# Mutating a nanobody against a bacterial response regulator

The starting design was a 116-residue nanobody (VHH) modelled against a bacterial response regulator. It sat with CDR2 against the target's loops, while CDR1, CDR3 and part of the framework lay along a neighbouring helix.

Target sequence: MKRVLMIDDEKEFCMVVKQNLEMKGDYRVDIATDGKSGIAAALHHKPDLILLDIIMPGMGGFDVLRELKNKRETTSIPVIMLTAVGSEEAKEKALGLYDEDYVVKPVLLSDLDAKIRTVLSRRF

Starting nanobody: EVQLVESGGGLVQPGRSLTLSCAASGFTISGRAMGWYRQAPGKQRELVAAIARRRILYADSVKGRFTISRDNAKNSIYLQMNSLRPEDTALYYCAAFDSDREDWYWGQGTQVTVSS

The two are predicted to dock like this:
């Protein structure tokens, strides 16, 4: 069973994603609804993978990513960034700064599951 | 008492359309996560579509064919099902997340059968 941490300010959307990822028994999904609590949860739960929303009030997703990559305890945790279609420019900038995977909103559940499985299968 | 009542199911030929409705009572659906799930005989219940405050989620198998929508004035959600296929045959359930309970409410389901 793999542990996934979802960091996203829309709690009820997170619960839909959690329910559907956990339904098959392959994942346990924890939810954090802001950047600071997300970083704390990453340190506490030491998840196998983080789903991270780019656009959040206060501490945005790139700030969270920067913090996670700067801490020894979390720098090796793979991160999938959730991006909106209208943020293609930010996505291109982030690809130049960080080697992370992206999923474009609106989310297709099969695309998200496939991306998670691909990322977890990598050996680095 | 919270109730979710699905309607609009039936027997249809492949390629045809149906609209499912889910009327909620005992709570207000505005801003809440709600969705349509389906279960075929012998299979696990699976998500078809969900709608939340800012976002919509679809199963890959229904993308481009099904559309979820919400009408807050009628306290209802809908599922427009176009280009129906035999593999869409299932019992379709409405579900709503209650953030106060941190749990889900489920309807009784409405049967959709797609057959020649």

All structures and effects on binding were computed, not measured, and reflect how a structure prediction model judged the interface. Residues are numbered sequentially along each chain, without an antibody numbering scheme.

Binder Arg54 and Arg55 reached into an acidic patch formed by target Asp8, Asp9 and Glu10, beside target Lys105. Binder Leu57 and Tyr58 ran along the target stretch from Val107 to Leu109. Binder Ala33, Tyr37, Phe97 and Trp104 covered the target helix from Glu12 to Asn20.

## R32N/R54N

Binder Arg32, in CDR1, only grazed target Glu12, whereas Arg54 formed salt bridges with target Asp9 and Glu10. Changing both to asparagine left computed binding about the same, and the starting design was retained.

Asn32 stayed at the margin, Asn54 found no lasting contact, and the backbone hydrogen bonds from binder Ala33 and Arg53 were lost. Binder Arg55 now packed against target Glu10 and may have covered for the missing charge.

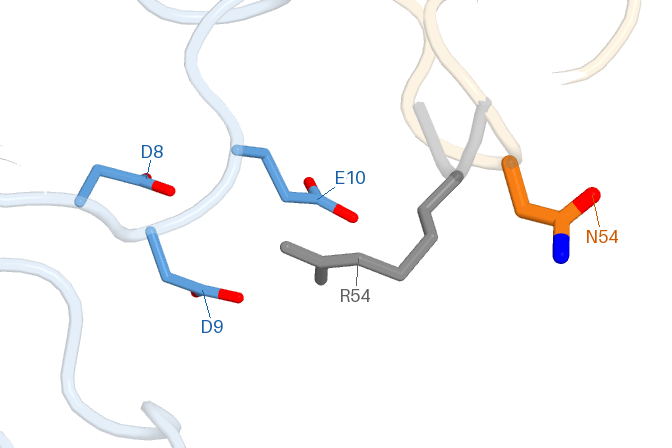
R54N near target Asp8, Asp9 and Glu10, with the old side chain in gray, the new one in orange and target residues in blue. Dashes in these pictures mark polar contacts in a single prediction; only those that persist from model to model count as bonds in the text.

## R32H/S99A

Binder Arg32 and Ser99, the latter in CDR3, both lay just within reach of target Glu12. With histidine and alanine in their places, the model found the nanobody about as likely to bind, and the variant was set aside.

His32 hydrogen-bonded to target Glu12 and Ala99 rested against it. Further hydrogen bonds appeared elsewhere, so the contacts do not explain the flat result.

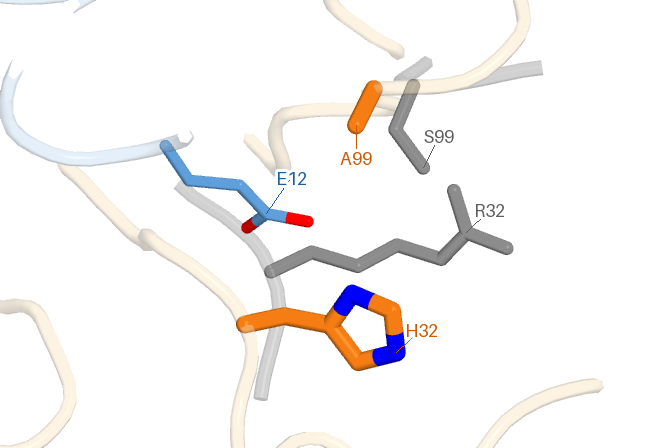
R32H and S99A around target Glu12.

## A33V/F97L

Binder Ala33 touched target Glu12 and hydrogen-bonded to it through the backbone, while Phe97 lay over target Glu12 and Met15. Enlarging the first to valine and trimming the second to leucine made no clear difference to predicted binding. The starting design stayed.

Both new side chains met the same partners, though the backbone hydrogen bond at position 33 disappeared. This part of the helix seemed not to need an aromatic ring.

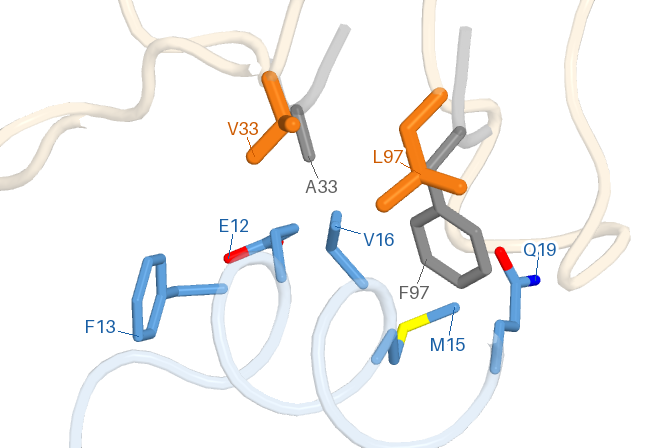
A33V and F97L beside target Glu12, Phe13, Met15, Val16 and Gln19.

## R54G/R55F

This variant replaced both binder arginines at the acidic patch with uncharged residues. Arg54 had paired with target Asp9 and Glu10, and Arg55 with Asp8 and Glu10 while leaning on Phe13 and Lys105. Computed binding went down, and the mutations were dropped.

The model could not place the nanobody with confidence. Glycine and phenylalanine probably left the target's carboxylates without a suitable partner, although the two effects cannot be separated here.

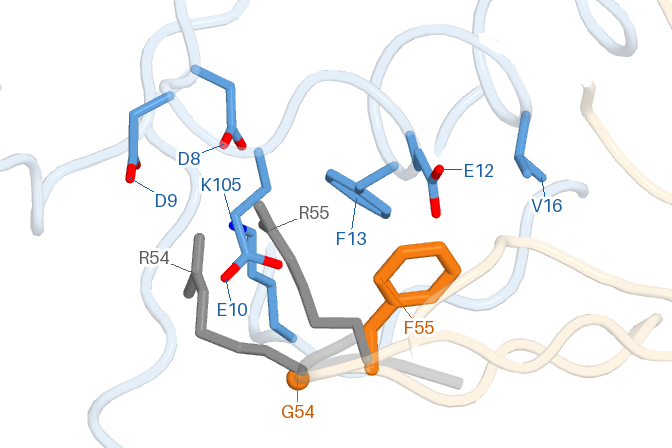
R54G and R55F with target Asp8, Asp9, Glu10, Phe13 and Lys105.

## R55S

Binder Arg55 alone was changed to serine. Its salt bridges to target Asp8 and Glu10 had held its positive charge close to that of target Lys105. The mutation was predicted to boost binding, and this variant became the best design so far.

Ser55 hydrogen-bonded to target Glu10 and Lys105 and still touched Phe13. Binder Arg54 gained a salt bridge with target Asp53 and a hydrogen bond to the backbone of target Ile55. The small polar residue likely relieved repulsion from the lysine and let the remaining arginine settle further into the patch.

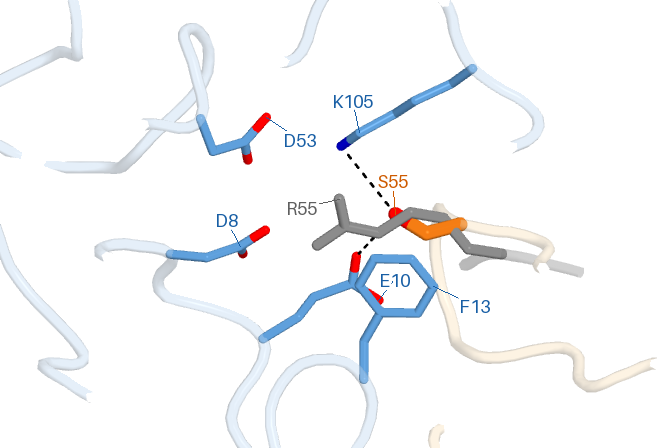
R55S among target Asp8, Glu10, Phe13, Asp53 and Lys105.

## R54G

Binder Arg54, now paired with target Asp9, Glu10 and Asp53, was cut back to glycine. The result was a predicted loss, so the arginine stayed.

Gly54 kept only the backbone hydrogen bond to target Glu10. With serine at binder position 55, there was presumably no adjacent arginine to take over the salt bridges, unlike in the earlier asparagine variant.

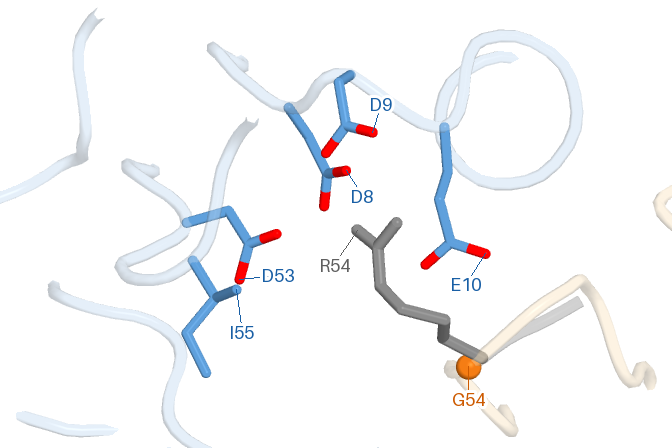
R54G facing target Asp8, Asp9, Glu10, Asp53 and Ile55.

## R32K/F97L

Binder Arg32, still only brushing target Glu12, became lysine, and Phe97, on target Glu12 and Met15, became leucine. Computed binding went up, and both mutations were carried forward.

Lys32 formed a salt bridge with target Glu12, Leu97 kept the ring's partners, and binder Ser99 gained contact with target Met15. The salt bridge is a plausible cause, since F97L had brought no gain alongside A33V, but R32K was not tested alone.

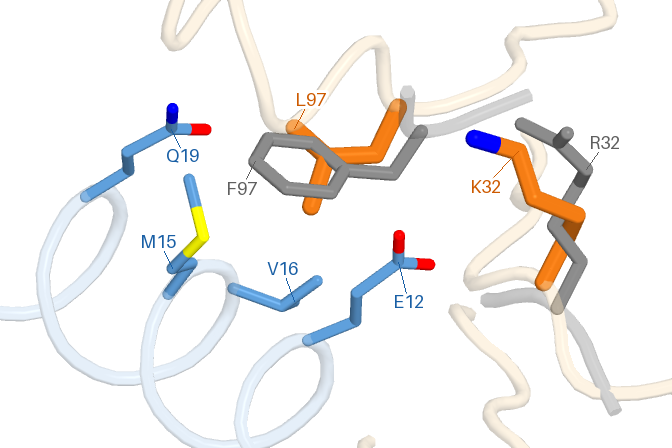
R32K and F97L along target Glu12, Met15, Val16 and Gln19.

## G31A/A52V/Y58N/S99D

Before these mutations, binder Gly31 skimmed target Glu12, Ala52 sat against target Glu10 and Phe13, and Ser99 hydrogen-bonded to target Glu12. Binder Tyr58 lay on target Pro106 and Leu108, its backbone paired with those of Val107 and Leu109. By the model, the variant was far less likely to bind, and it was discarded.

No reliable binding arrangement emerged. Valine may have crowded position 52, asparagine gave up the ring's packing surface, and aspartate may have repelled target Glu12, but no single mutation can be blamed.

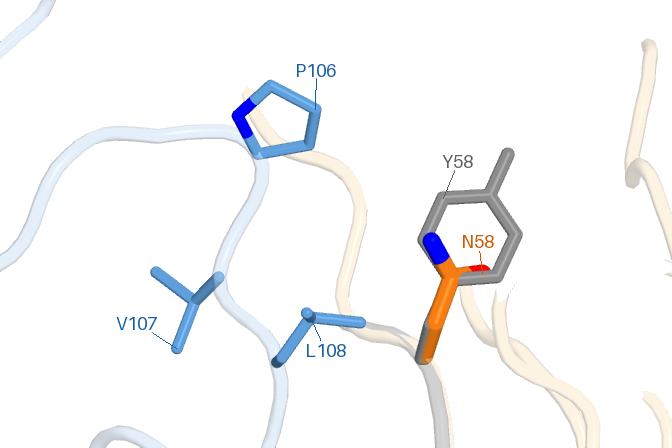
Y58N next to target Pro106, Val107 and Leu108.

## K32R/R54K/S55F/D98S

Binder Lys32 had been paired with target Glu12, and Arg54 with the acidic patch. Binder Ser55 hydrogen-bonded to target Glu10 and Lys105, while Asp98 had no consistent partner. With all four mutated, the nanobody was predicted to bind more weakly, and none of the changes was kept.

The nanobody shifted, bringing its framework onto target Met23 and Lys24. Arg32 and Ser98 made no stable contact, Lys54 reached only target Glu10, and Phe55 lay on target Glu12, Phe13 and Val16. The bulky ring and shorter cation may together have loosened CDR2 from the patch.

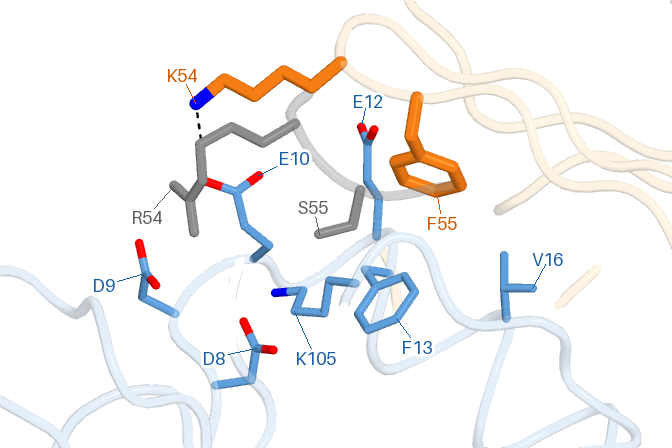
R54K and S55F with target Asp9, Glu10, Glu12, Phe13, Val16 and Lys105.

## R53T/I56L/S99A/E102D

Binder Arg53 held target Glu10 through its backbone only, and Ile56 touched target Pro106 while pairing its backbone with Val107. In CDR3, Ser99 contacted target Glu12 and Met15, and Glu102 also touched Met15. Together the four mutations gave a predicted gain and entered the best design so far.

Thr53 and Leu56 preserved the backbone bonds, and Ala99 and Asp102 stayed on the helix. Binder Leu47 gained contact with target Leu109, and binder Asp60 traded a hydrogen bond with target Ser110 for one to the Leu109 backbone. The framework may have seated better, but the contacts point to no particular mutation.

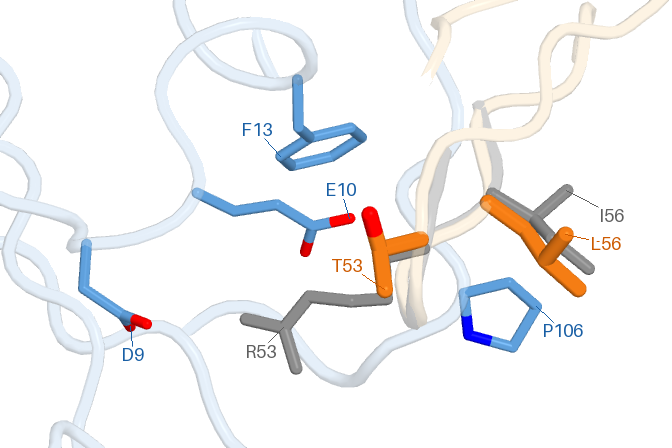
R53T and I56L near target Asp9, Glu10, Phe13 and Pro106.

## R54G alongside Thr53

Glycine again replaced binder Arg54, which still bridged to target Asp9, Glu10 and Asp53. Computed binding fell sharply, and the arginine was retained.

The salt bridges vanished, and binder Ala52 and Thr53 also lost their hold on target Glu10. The loss may have been larger this time because R53T had already removed the loop's other positive charge.

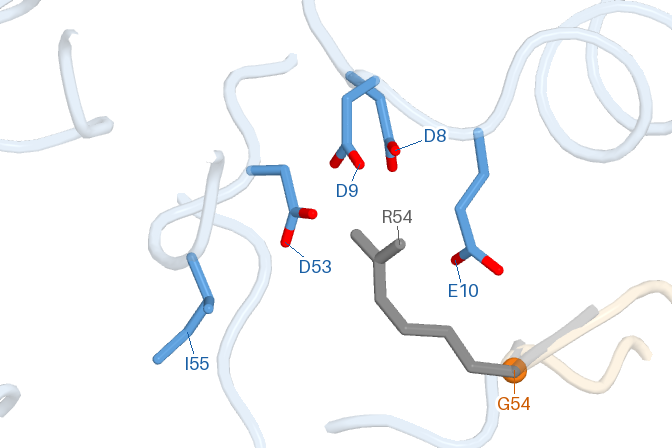
R54G opposite target Asp8, Asp9, Glu10, Asp53 and Ile55.

## S55D/Y58F

Binder Ser55, which hydrogen-bonded to target Glu10 and touched Phe13, became aspartate. Binder Tyr58, on target Pro106, lost its hydroxyl to become phenylalanine. This variant was predicted to bind more tightly, and both mutations were adopted.

Asp55 formed a salt bridge with target Lys105, despite lying near target Asp8, Glu10 and Asp53. Phe58 kept the tyrosine's contacts, and binder Leu57 gained packing on target Val16 and Asn20. Pairing with the lysine may have outweighed repulsion from the acids, though either mutation could account for the gain.

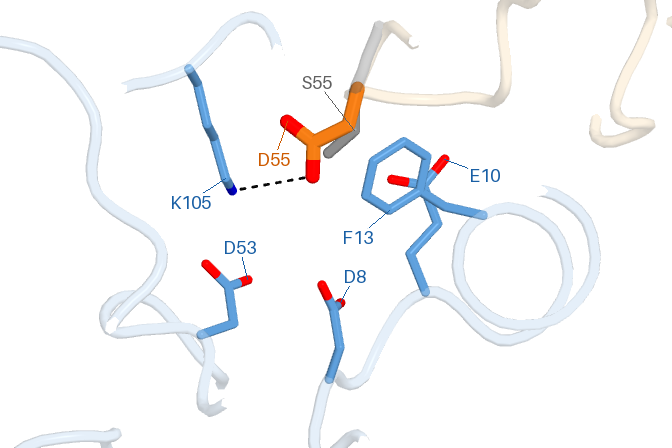
S55D among target Asp8, Glu10, Phe13, Asp53 and Lys105.

## A52L/R54G

Binder Ala52, tucked against target Glu10 and Phe13, was enlarged to leucine. Binder Arg54, by now paired with target Asp8, Asp9 and Asp53, became glycine. The predicted loss was large, and the variant was rejected.

Leu52 touched only target Phe13, and Gly54 had no persistent contact. The nanobody slid toward target Met23 and Lys24, breaking the salt bridge from binder Lys32. Losing the arginine could explain this by itself, so the leucine's share is unknown.

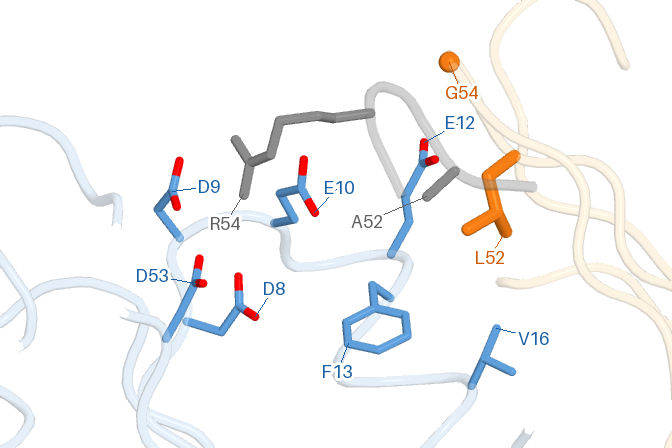
A52L and R54G with target Asp8, Asp9, Glu10, Phe13 and Asp53.

## F58R

Arginine replaced binder Phe58, whose ring rested on target Pro106. This single mutation was predicted to diminish binding greatly, so phenylalanine stayed.

Arg58 kept the backbone pairing with target Val107 and Leu109, but its side chain met Leu108 instead of Pro106. Binder Asp60 lost hydrogen bonds to the target backbone at Leu109 and Ser110, and binder Lys32 lost its salt bridge. A flexible, charged side chain probably suited this nonpolar spot less well than a flat ring.

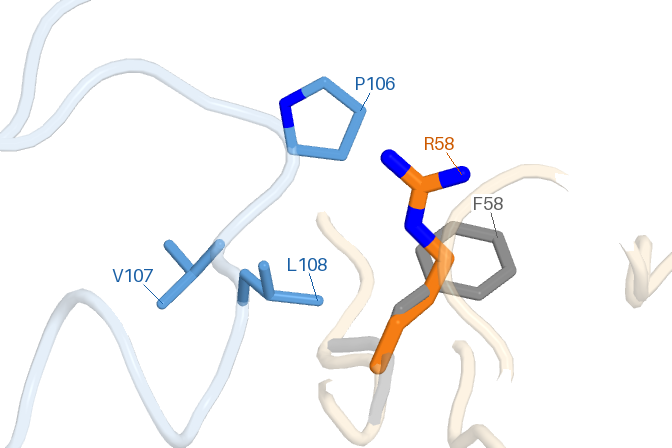
F58R beside target Pro106, Val107 and Leu108.

## A52V/F58Y

Binder Ala52, against target Glu10 and Phe13, became valine, and Phe58, on target Pro106, reverted to tyrosine. The model rated the nanobody much less likely to bind, and neither mutation was kept.

Val52 lost contact with target Glu10, as did the backbone hydrogen bond from binder Asp55, and Tyr58 moved onto target Leu108. Tyrosine had been tolerated earlier, which makes crowding by the branched valine the likelier cause, though the hydroxyl may have contributed.

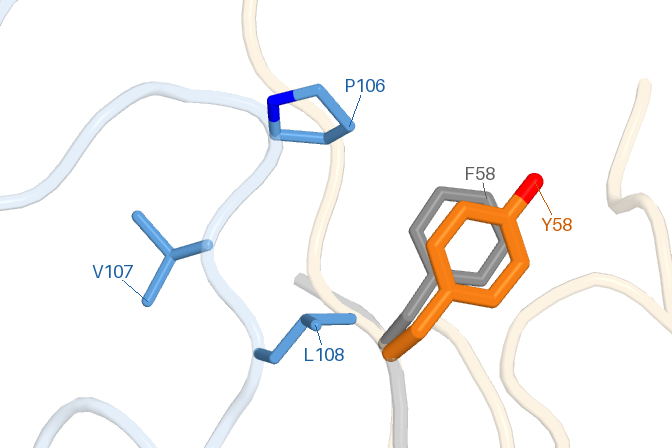
F58Y beside target Pro106, Val107 and Leu108.

## L56F

Binder Leu56, which touched target Pro106 and paired its backbone with Val107, was changed to phenylalanine. Computed binding was essentially unchanged, and leucine was kept.

Phe56 preserved the backbone bond but left the proline, and binder Lys32 and Leu97 lost contacts with target Glu12. Isoleucine, leucine and phenylalanine all made that backbone bond, suggesting that this position worked mainly through its main chain.

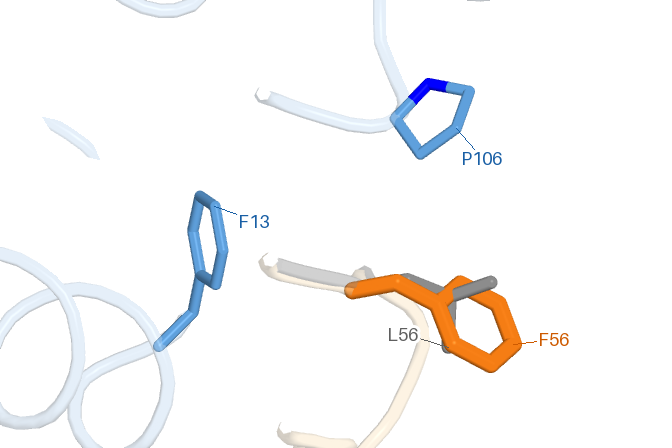
L56F near target Phe13 and Pro106.

## The final design and what the target wants

The best design overall came from the S55D/Y58F variant and carried R32K/R53T/R55D/I56L/Y58F/F97L/S99A/E102D relative to the start. It was predicted to bind far more tightly than the starting nanobody, with a confidently modelled interface.

Final nanobody: EVQLVESGGGLVQPGRSLTLSCAASGFTISGKAMGWYRQAPGKQRELVAAIATRDLLFADSVKGRFTISRDNAKNSIYLQMNSLRPEDTALYYCAALDADRDDWYWGQGTQVTVSS

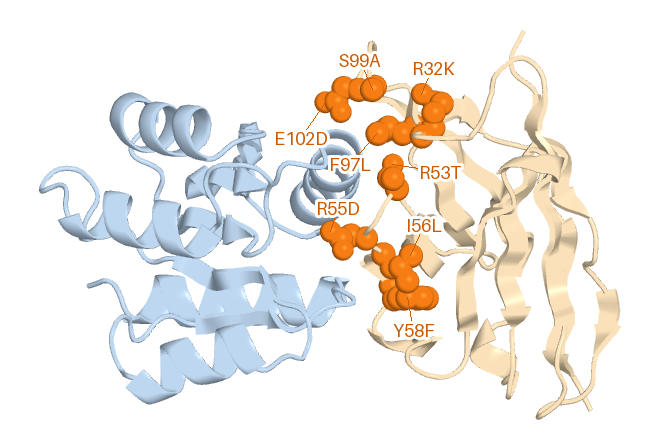
The whole final complex, with the target in pale blue, the binder in pale orange and side chains that differ from the start as orange spheres.

The predictions favor a CDR2 that matches both charges at the target's acidic patch. That means arginine at binder position 54 for the target's aspartates, and a small polar or acidic residue at 55 beside target Lys105. They also favor backbone pairing from binder positions 56 and 58 to target Val107 and Leu109, with Leu57 on the adjoining nonpolar surface and phenylalanine at 58 over target Pro106. Along the helix, lysine at binder position 32 and modest nonpolar residues at 97 and 99 suit target Glu12 and Met15, though these were only tested in combination.

The clearest things to avoid are removing binder Arg54 when no neighbouring arginine can reach the patch, keeping a second arginine at 55, and putting arginine at 58. Phenylalanine at 55 and residues larger than alanine at 52 appeared only in variants with predicted losses, but always alongside other mutations, so the case against them is less certain.